Mutating a minibinder against a Rhizobacter DUF3168 protein

The target, a DUF3168 domain-containing protein from an unclassified Rhizobacter: MSIQVNTTHERILQRIDQALQALQAAGTDAAVRVHRGRVDAFGADELPAINIRRSTGQAEAFADMVSRGLMEFELDFHVRGDDWETAADRLHLQAHRAIAVDAGLNTLGRGLRCTRTEPRAEGGDETIGRLTATYQVQALTRGSDLALVS

The starting design, a 91-residue minibinder: SEAEKIAKKIKKQIKKAKSLDDIRKILKKLRKLIKDPDADPDVLEELASKLQLALAAIAIKKGIEIDDPKLMKINQKLLKAFKKIMKLQNQ

This is the structural model for those sequences.
Amino acid sequence: MSIQVNTTHERILQRIDQALQALQAAGTDAAVRVHRGRVDAFGADELPAINIRRSTGQAEAFADMVSRGLMEFELDFHVRGDDWETAADRLHLQAHRAIAVDAGLNTLGRGLRCTRTEPRAEGGDETIGRLTATYQVQALTRGSDLALVS
Amino acid sequence: SEAEKIAKKIKKQIKKAKSLDDIRKILKKLRKLIKDPDADPDVLEELASKLQLALAAIAIKKGIEIDDPKLMKINQKLLKAFKKIMKLQNQ
Repeated sequence: MSIQVNTTHERILQRIDQALQALQAAGTDAAVRVHRGRVDAFGADELPAINIRRSTGQAEAFADMVSRGLMEFELDFHVRGDDWETAADRLHLQAHRAIAVDAGLNTLGRGLRCTRTEPRAEGGDETIGRLTATYQVQALTRGSDLALVS
Repeated sequence: SEAEKIAKKIKKQIKKAKSLDDIRKILKKLRKLIKDPDADPDVLEELASKLQLALAAIAIKKGIEIDDPKLMKINQKLLKAFKKIMKLQNQ
């Protein structure tokens, strides 16, 4: 008999993290490193990198999402170079495909979709870019127990 | 135990998987192990997660599209496996 100690929302983020490890395992063009909840700035030697985090949401929008069973999270794609927007777009596509096919995620939630992207870059000797993709997914939770999935 | 030996064998096969056919064969073995009352549901979830990772890595490396019929069929069976494991964990 197993005891579930994580909420469905936390298990969803764990599945996202696990799914994105496929980019490392596939041995694609750049060594991508996946982080969960990174708060420190990335150094150039750590790029490209993906950071997974819960959205900070506005209070009123957050309450509405919770009442509807919606969970919001963000993927930050950190890249460098003059062509950073193309690099971030490619990394986003690979990440999206990895999480879209994750069967374990599909037992915990429904309707996964990217709702917006926000590019941001900082100049210097080399451009450092970040593309933040915001995702929504409907978490499959039972009303009185955040760890149960119906 | 016998269930633990089978689980270790599946784990090793996952590490060596290189094709969708490899994944399909391993998934068949995992689905049989899920029916074994001696199998630990938490070990079963670990195996399913590792198999999902291997499937995703193969799909990415080989450029297999999300709507590929073979990939979709494997995903459907893997989803069923995850659901059965979840039921065992909630008992």

The site combines two mostly helical stretches of the target, R15 to A26 and R97 to T107. The binder's helix 3 lies against the first and reaches the second through Q52, while helix 4 and the loop before it meet the second. All structures and outcomes here are computed rather than measured, with each change in binding reflecting how a structure prediction model judges the variant's interface. Mutations are always in the binder, and each variant is built on, and compared with, the best design so far.

1. S49T/L53F/K61S makes the binder less likely to bind, by the model. T49 keeps serine's hydrogen bond to the target's R15, and F53 extends leucine's contact with target Q21 and A22 to A25. Position 61 only grazes the target either way. Nearby, the binder's A57 loses target A25 and its I60 shifts from A22 to L23, so the larger ring may disturb how helix 3 sits.

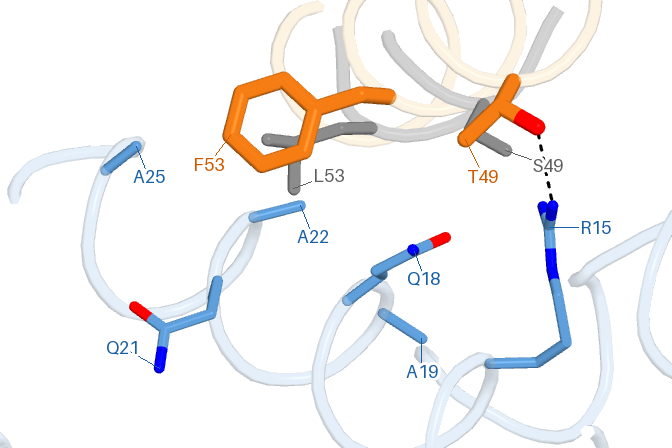
L53F and S49T near the target's R15, Q21, A22 and A25, with old side chains in gray, new ones in orange and target residues in blue. In every panel, a dashed line is a polar contact in that particular model; the text goes by what most predictions agree on, which may be fewer bonds.

2. With I60D/F82Q, predicted binding becomes far less likely, and the model cannot place the binder with confidence. I60 had covered the target's A22 and A26, and F82 its A103, G104 and T107. Alanine and glycine offer a polar side chain little to pair with, so either substitution could be costly.

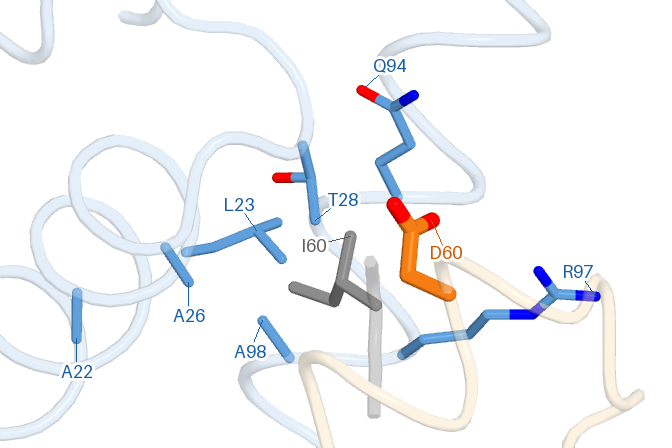
I60D beside the target's A22, L23 and A26.

3. D42E/S49F/F82N is also much less likely to bind, by the model, and yields no reliable complex. D42 was marginal, but F49 cannot make serine's hydrogen bond to target R15, and N82 is a small, polar substitute for the ring over target A103 and G104. Both helices plausibly lose support.

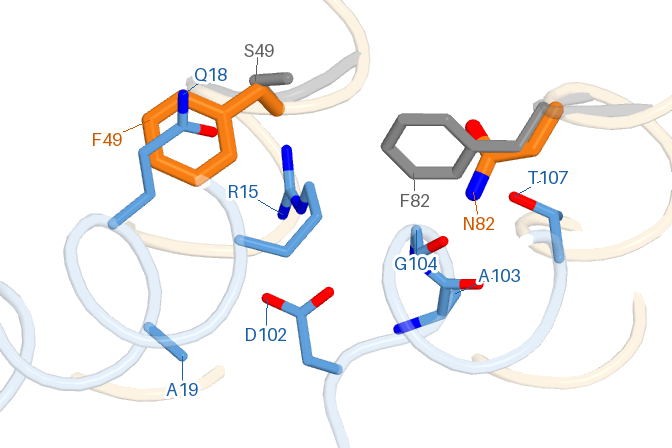
F82N and S49F, laid onto the earlier design's pose, with the target's R15, A103, G104 and T107.

4. For L53R/A56K/I60V, the modelled chance of binding drops sharply, leaving the binder's position uncertain. L53, A56 and I60 all faced the target's A22. The variant brings two long, positive side chains to this largely nonpolar patch and shortens the third, a likely mismatch in both size and polarity.

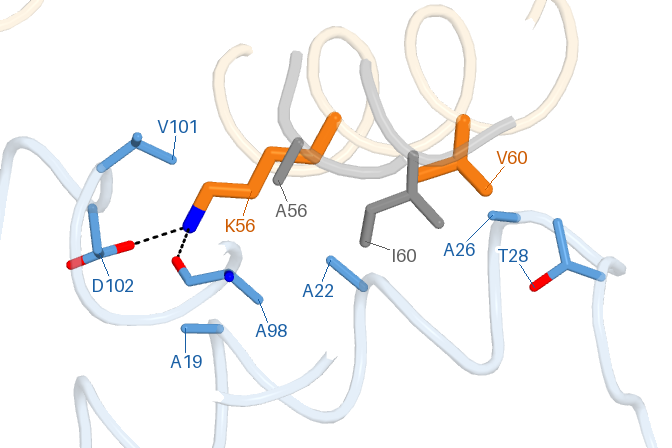
A56K and I60V near the target's A22, A26 and V101.

5. L78M/F82G leaves the binder far less likely to bind in the model, which finds no convincing arrangement. Methionine retains the nonpolar character of L78, which touched target A103. Glycine seems the harsher change, since it removes the ring covering target A103, G104 and T107 and tends to destabilize helices.

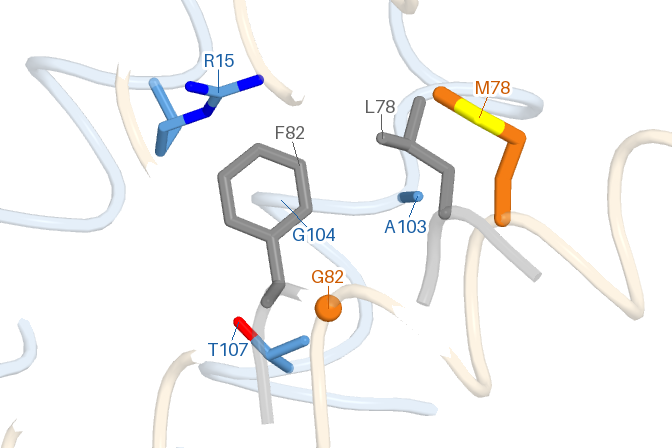
F82G and L78M opposite the target's A103, G104 and T107.

6. L78V/L79Y/F82Y is more likely to bind, by the model, and becomes the best design so far. The shorter V78 draws back from target A103, while Y79 adds that residue to leucine's contacts with N106 and T107. Y82 stays over target A103 and G104, gives up T107, and hydrogen-bonds to R15 through its hydroxyl. The binder's Q52 also gains a hydrogen bond to target D102. Broad rings may suit this surface of small side chains, though the three mutations cannot be credited separately.

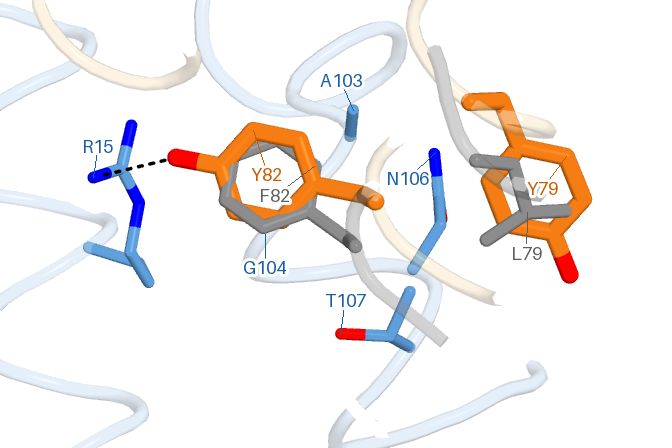
F82Y and L79Y with the target's R15, A103, G104, N106 and T107.

7. The model rates I60V/Y79H as much less likely to bind and gives it no dependable placement. Valine is one carbon short of the isoleucine that reached target A22, L23 and A26. Histidine is smaller and more polar than the tyrosine against target A103, N106 and T107. Two modest trims may together loosen both helices.

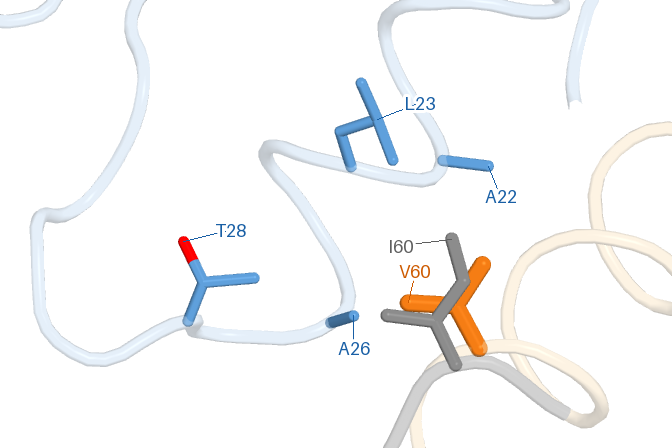
I60V facing the target's A22, L23 and A26.

8. L53I/A56S/A57Q lowers the predicted likelihood of binding. I53 adds target Q18 to its contacts with Q21 and A22, Q57 touches target A22 as well as A25, and S56 remains peripheral. The binder's Q52, however, loses its hydrogen bond to target D102. Touching more residues evidently need not mean a better fit, perhaps because polar groups now crowd an alanine surface.

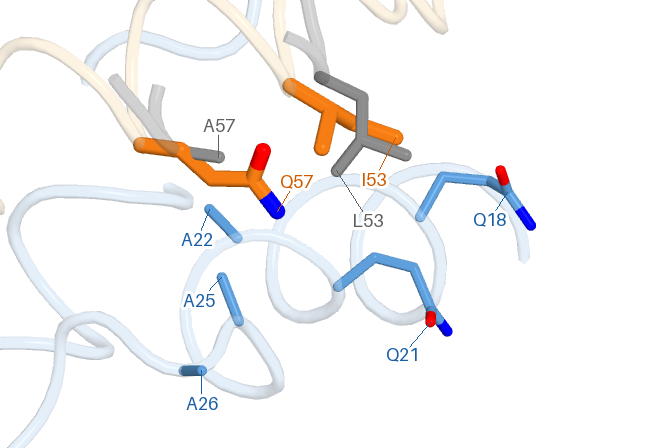
L53I and A57Q along the target's Q18, Q21, A22 and A25.

9. Binding is far less likely for Q52A/K83Q, by the model, and no trustworthy complex emerges. K83 only skimmed target T107, whereas Q52 lay against target D102 and A103, hydrogen-bonding to D102 and to the backbone of A103. Alanine can form neither bond, making it the more obvious suspect.

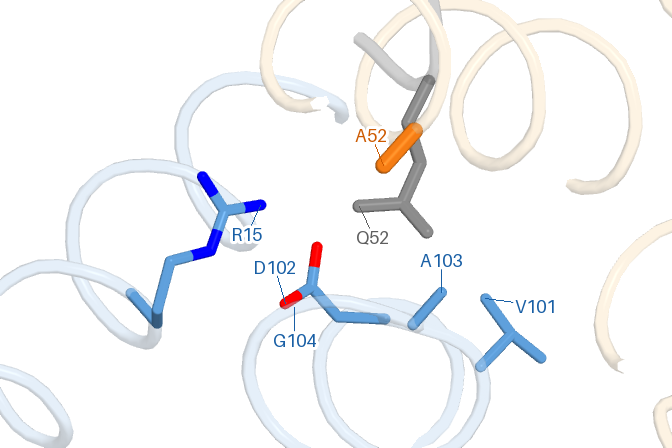
Q52A near the target's V101, D102 and A103.

10. L53T/K83Q likewise makes predicted binding much less likely. T53 keeps target A22 and hydrogen-bonds to the backbone of Q18 but loses Q21, while Q83 stays marginal. Elsewhere, the binder's E45 and Q89 pick up target R11, yet its Q52 loses the bonds to target D102 and A103. The new polar contacts apparently cannot replace the central ones. K83Q is shared with the previous variant, so it too remains under suspicion.

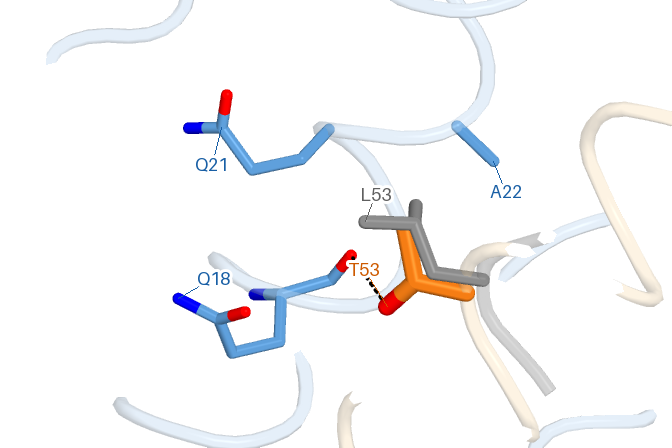
L53T beside the target's Q18, Q21 and A22.

11. By the model, A56M/Y82F is more likely to bind, and it is carried forward with V78 and Y79 retained. A56 hardly reached the target, but the long, flexible M56 rests against target V101. The restored F82 still covers target A103 and G104, without the hydrogen bond to R15. The binder's N75 now bonds to the backbone of target V101 and its V78 meets A103, while its Q52 loses the bond to D102 and its Y79 leaves A103. Methionine plausibly fills a nonpolar gap, although its effect is not isolated.

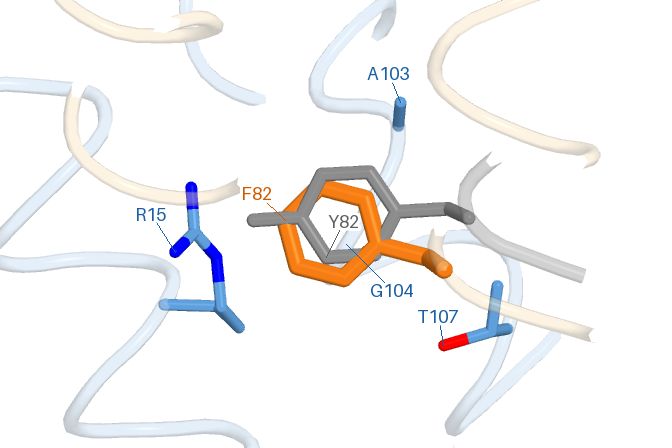
Y82F with the target's R15, A103, G104 and T107.

12. D42N/Q52A is less likely to bind than this new best design, by the model. D42 had come to hydrogen-bond with target S2, and N42 holds no steady contact. A52 gives up both the packing and the backbone bond at target A103, merely brushing R15. Either lost bond could contribute.

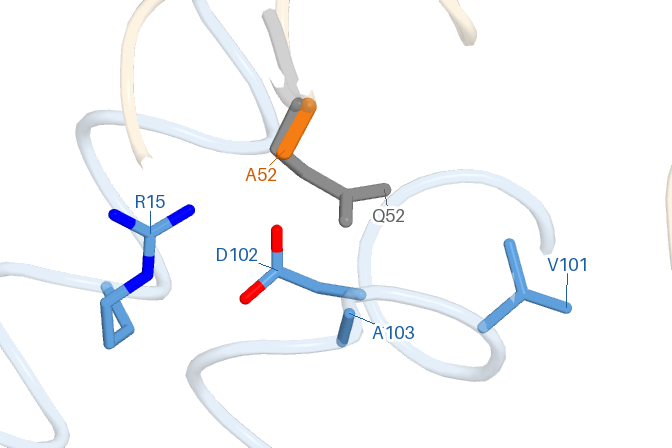
Q52A near the target's R15, D102 and A103.

13. With L53G/K83R/Q89D, the modelled likelihood of binding falls. R83 preserves the contact that K83 now makes with target T107, but D89 largely lets go of target S2. G53 loses target Q21 and scarcely meets A22, probably leaving a hollow where leucine sat.

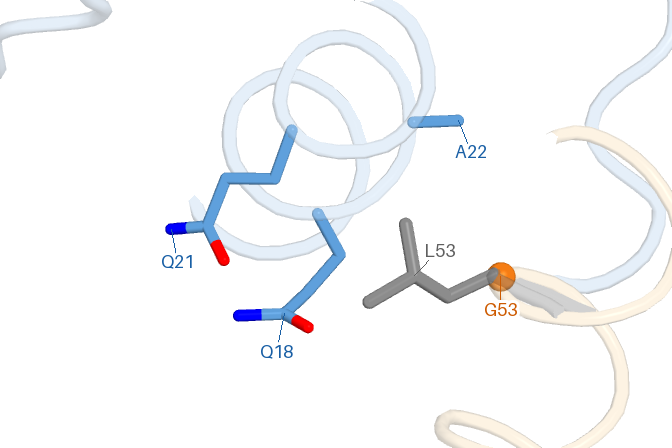
L53G opposite the target's Q18, Q21 and A22.

14. Q52W/N75Y/Q91A is far less likely to bind, by the model. W52 touches target D102 and A103 and hydrogen-bonds to D102, while Y75 meets target A103 and bonds to N106. A91 remains at the fringe. The backbone bonds to target A103 and V101 disappear, however, as do the contacts made by the binder's M56 and V78. The two bulky rings may hold the surfaces apart.

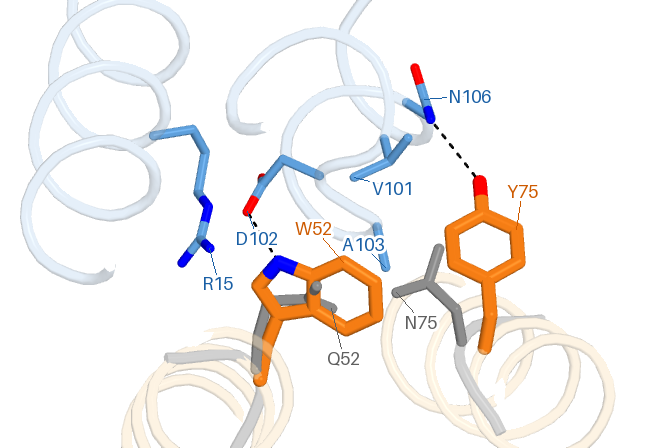
Q52W and N75Y around the target's V101, D102, A103 and N106.

15. K61E/F82I brings a large drop in the predicted chance of binding. Position 61 stays at the edge of target A26, though its charge is reversed. I82 touches target A103 and T107 but leaves G104, and the binder's Q52 no longer nestles against A103. A branched side chain may be unable to lie over glycine as a flat ring does, so nonpolar character alone seems insufficient.

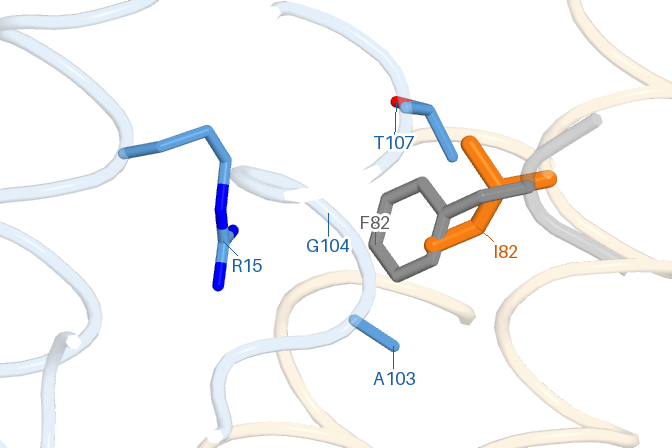
F82I against the target's A103, G104 and T107.

16. The model finds E45A/V78D/K83L much less likely to bind and cannot settle on a complex. E45 had little contact with target R11, and L83 replaces the lysine against target T107. D78 puts a charge where valine met target A103, and burying a carboxylate beside a methyl group is a plausible source of the loss.

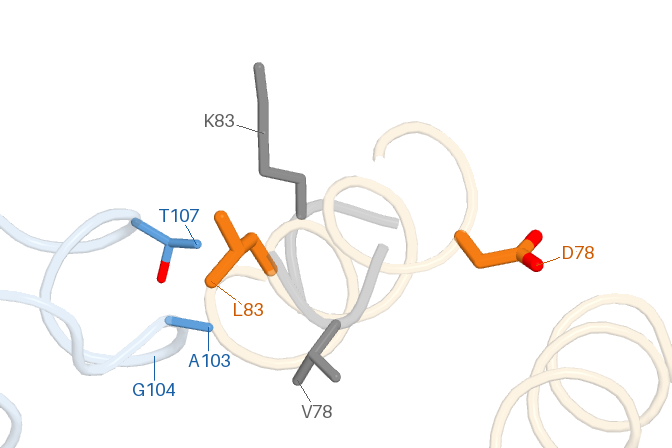
K83L and V78D, laid onto the earlier design's pose, with the target's A103, G104 and T107.

17. I66E/Y79K reduces the likelihood of binding in the model. E66 trades isoleucine's nonpolar contact with target V101 for a salt bridge to R97, and K79 keeps target N106 while exchanging T107 for A103. The end of helix 4 also gains contacts with target R11, L108 and V149. The contacts alone do not explain the decline, though exposed polar pairings may be worth less than the packing they replace.

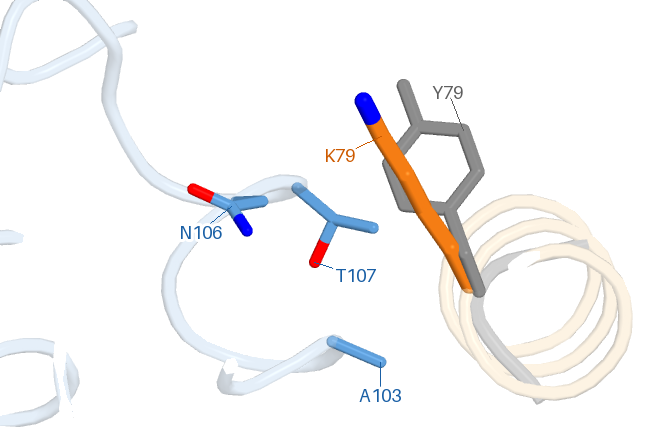
Y79K beside the target's A103, N106 and T107.

18. D42E/Q52A/L53Y is far less likely to bind, by the model. E42 loses the hydrogen bond to target S2, and A52 again abandons target A103. Y53 keeps target Q21 and A22, but the binder's A57 loses A25, just as it did with phenylalanine at 53. A ring here may displace the next turn of the helix.

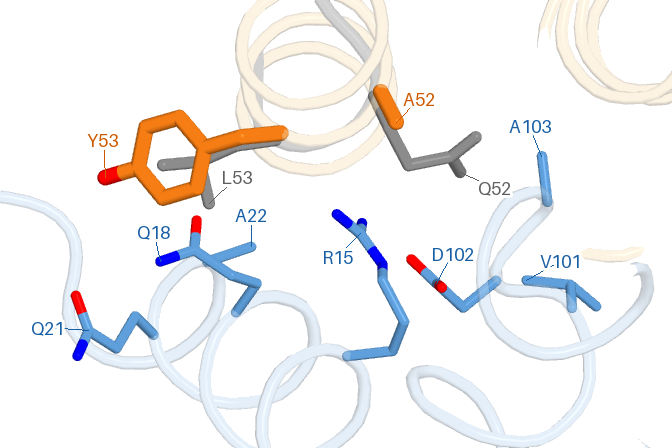
L53Y and Q52A with the target's Q21, A22, D102 and A103.

The best design overall is variant 11, which differs from the start by A56M/L78V/L79Y. By the model, it is far more likely to bind than the starting design, and its interface is predicted with confidence.

The final sequence: SEAEKIAKKIKKQIKKAKSLDDIRKILKKLRKLIKDPDADPDVLEELASKLQLALMAIAIKKGIEIDDPKLMKINQKVYKAFKKIMKLQNQ

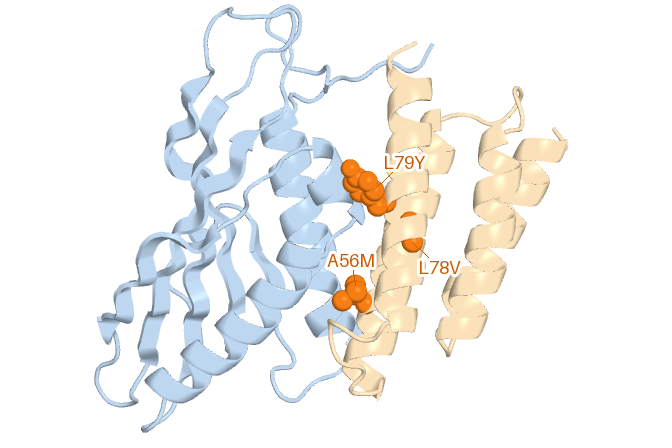
The final complex, with the target in pale blue, the binder in pale orange and the side chains that differ from the start as orange spheres.

Because mutations were tested in groups, the preferences at single positions are inferences. On helix 3, the predictions favor medium-sized nonpolar side chains against the target's A22, A25 and A26, with the binder's L53 and I60 flanking a small A57. They also favor M56 and I66 against target V101. On helix 4, they favor phenylalanine or tyrosine at 82 over target A103 and G104, tyrosine at 79 against N106 and T107, and a compact valine at 78.

The favored polar residues have specific partners. The binder's Q52 and N75 bond to the target backbone at A103 and V101, its S49 to target R15 and Q18, and its D42 to target S2. The predictions argue against replacing Q52 or L53, shortening I60, removing the ring at 79 or 82, and placing charges against the target's alanines. Extra contacts at the rim do not appear to repay a poorer fit at the center.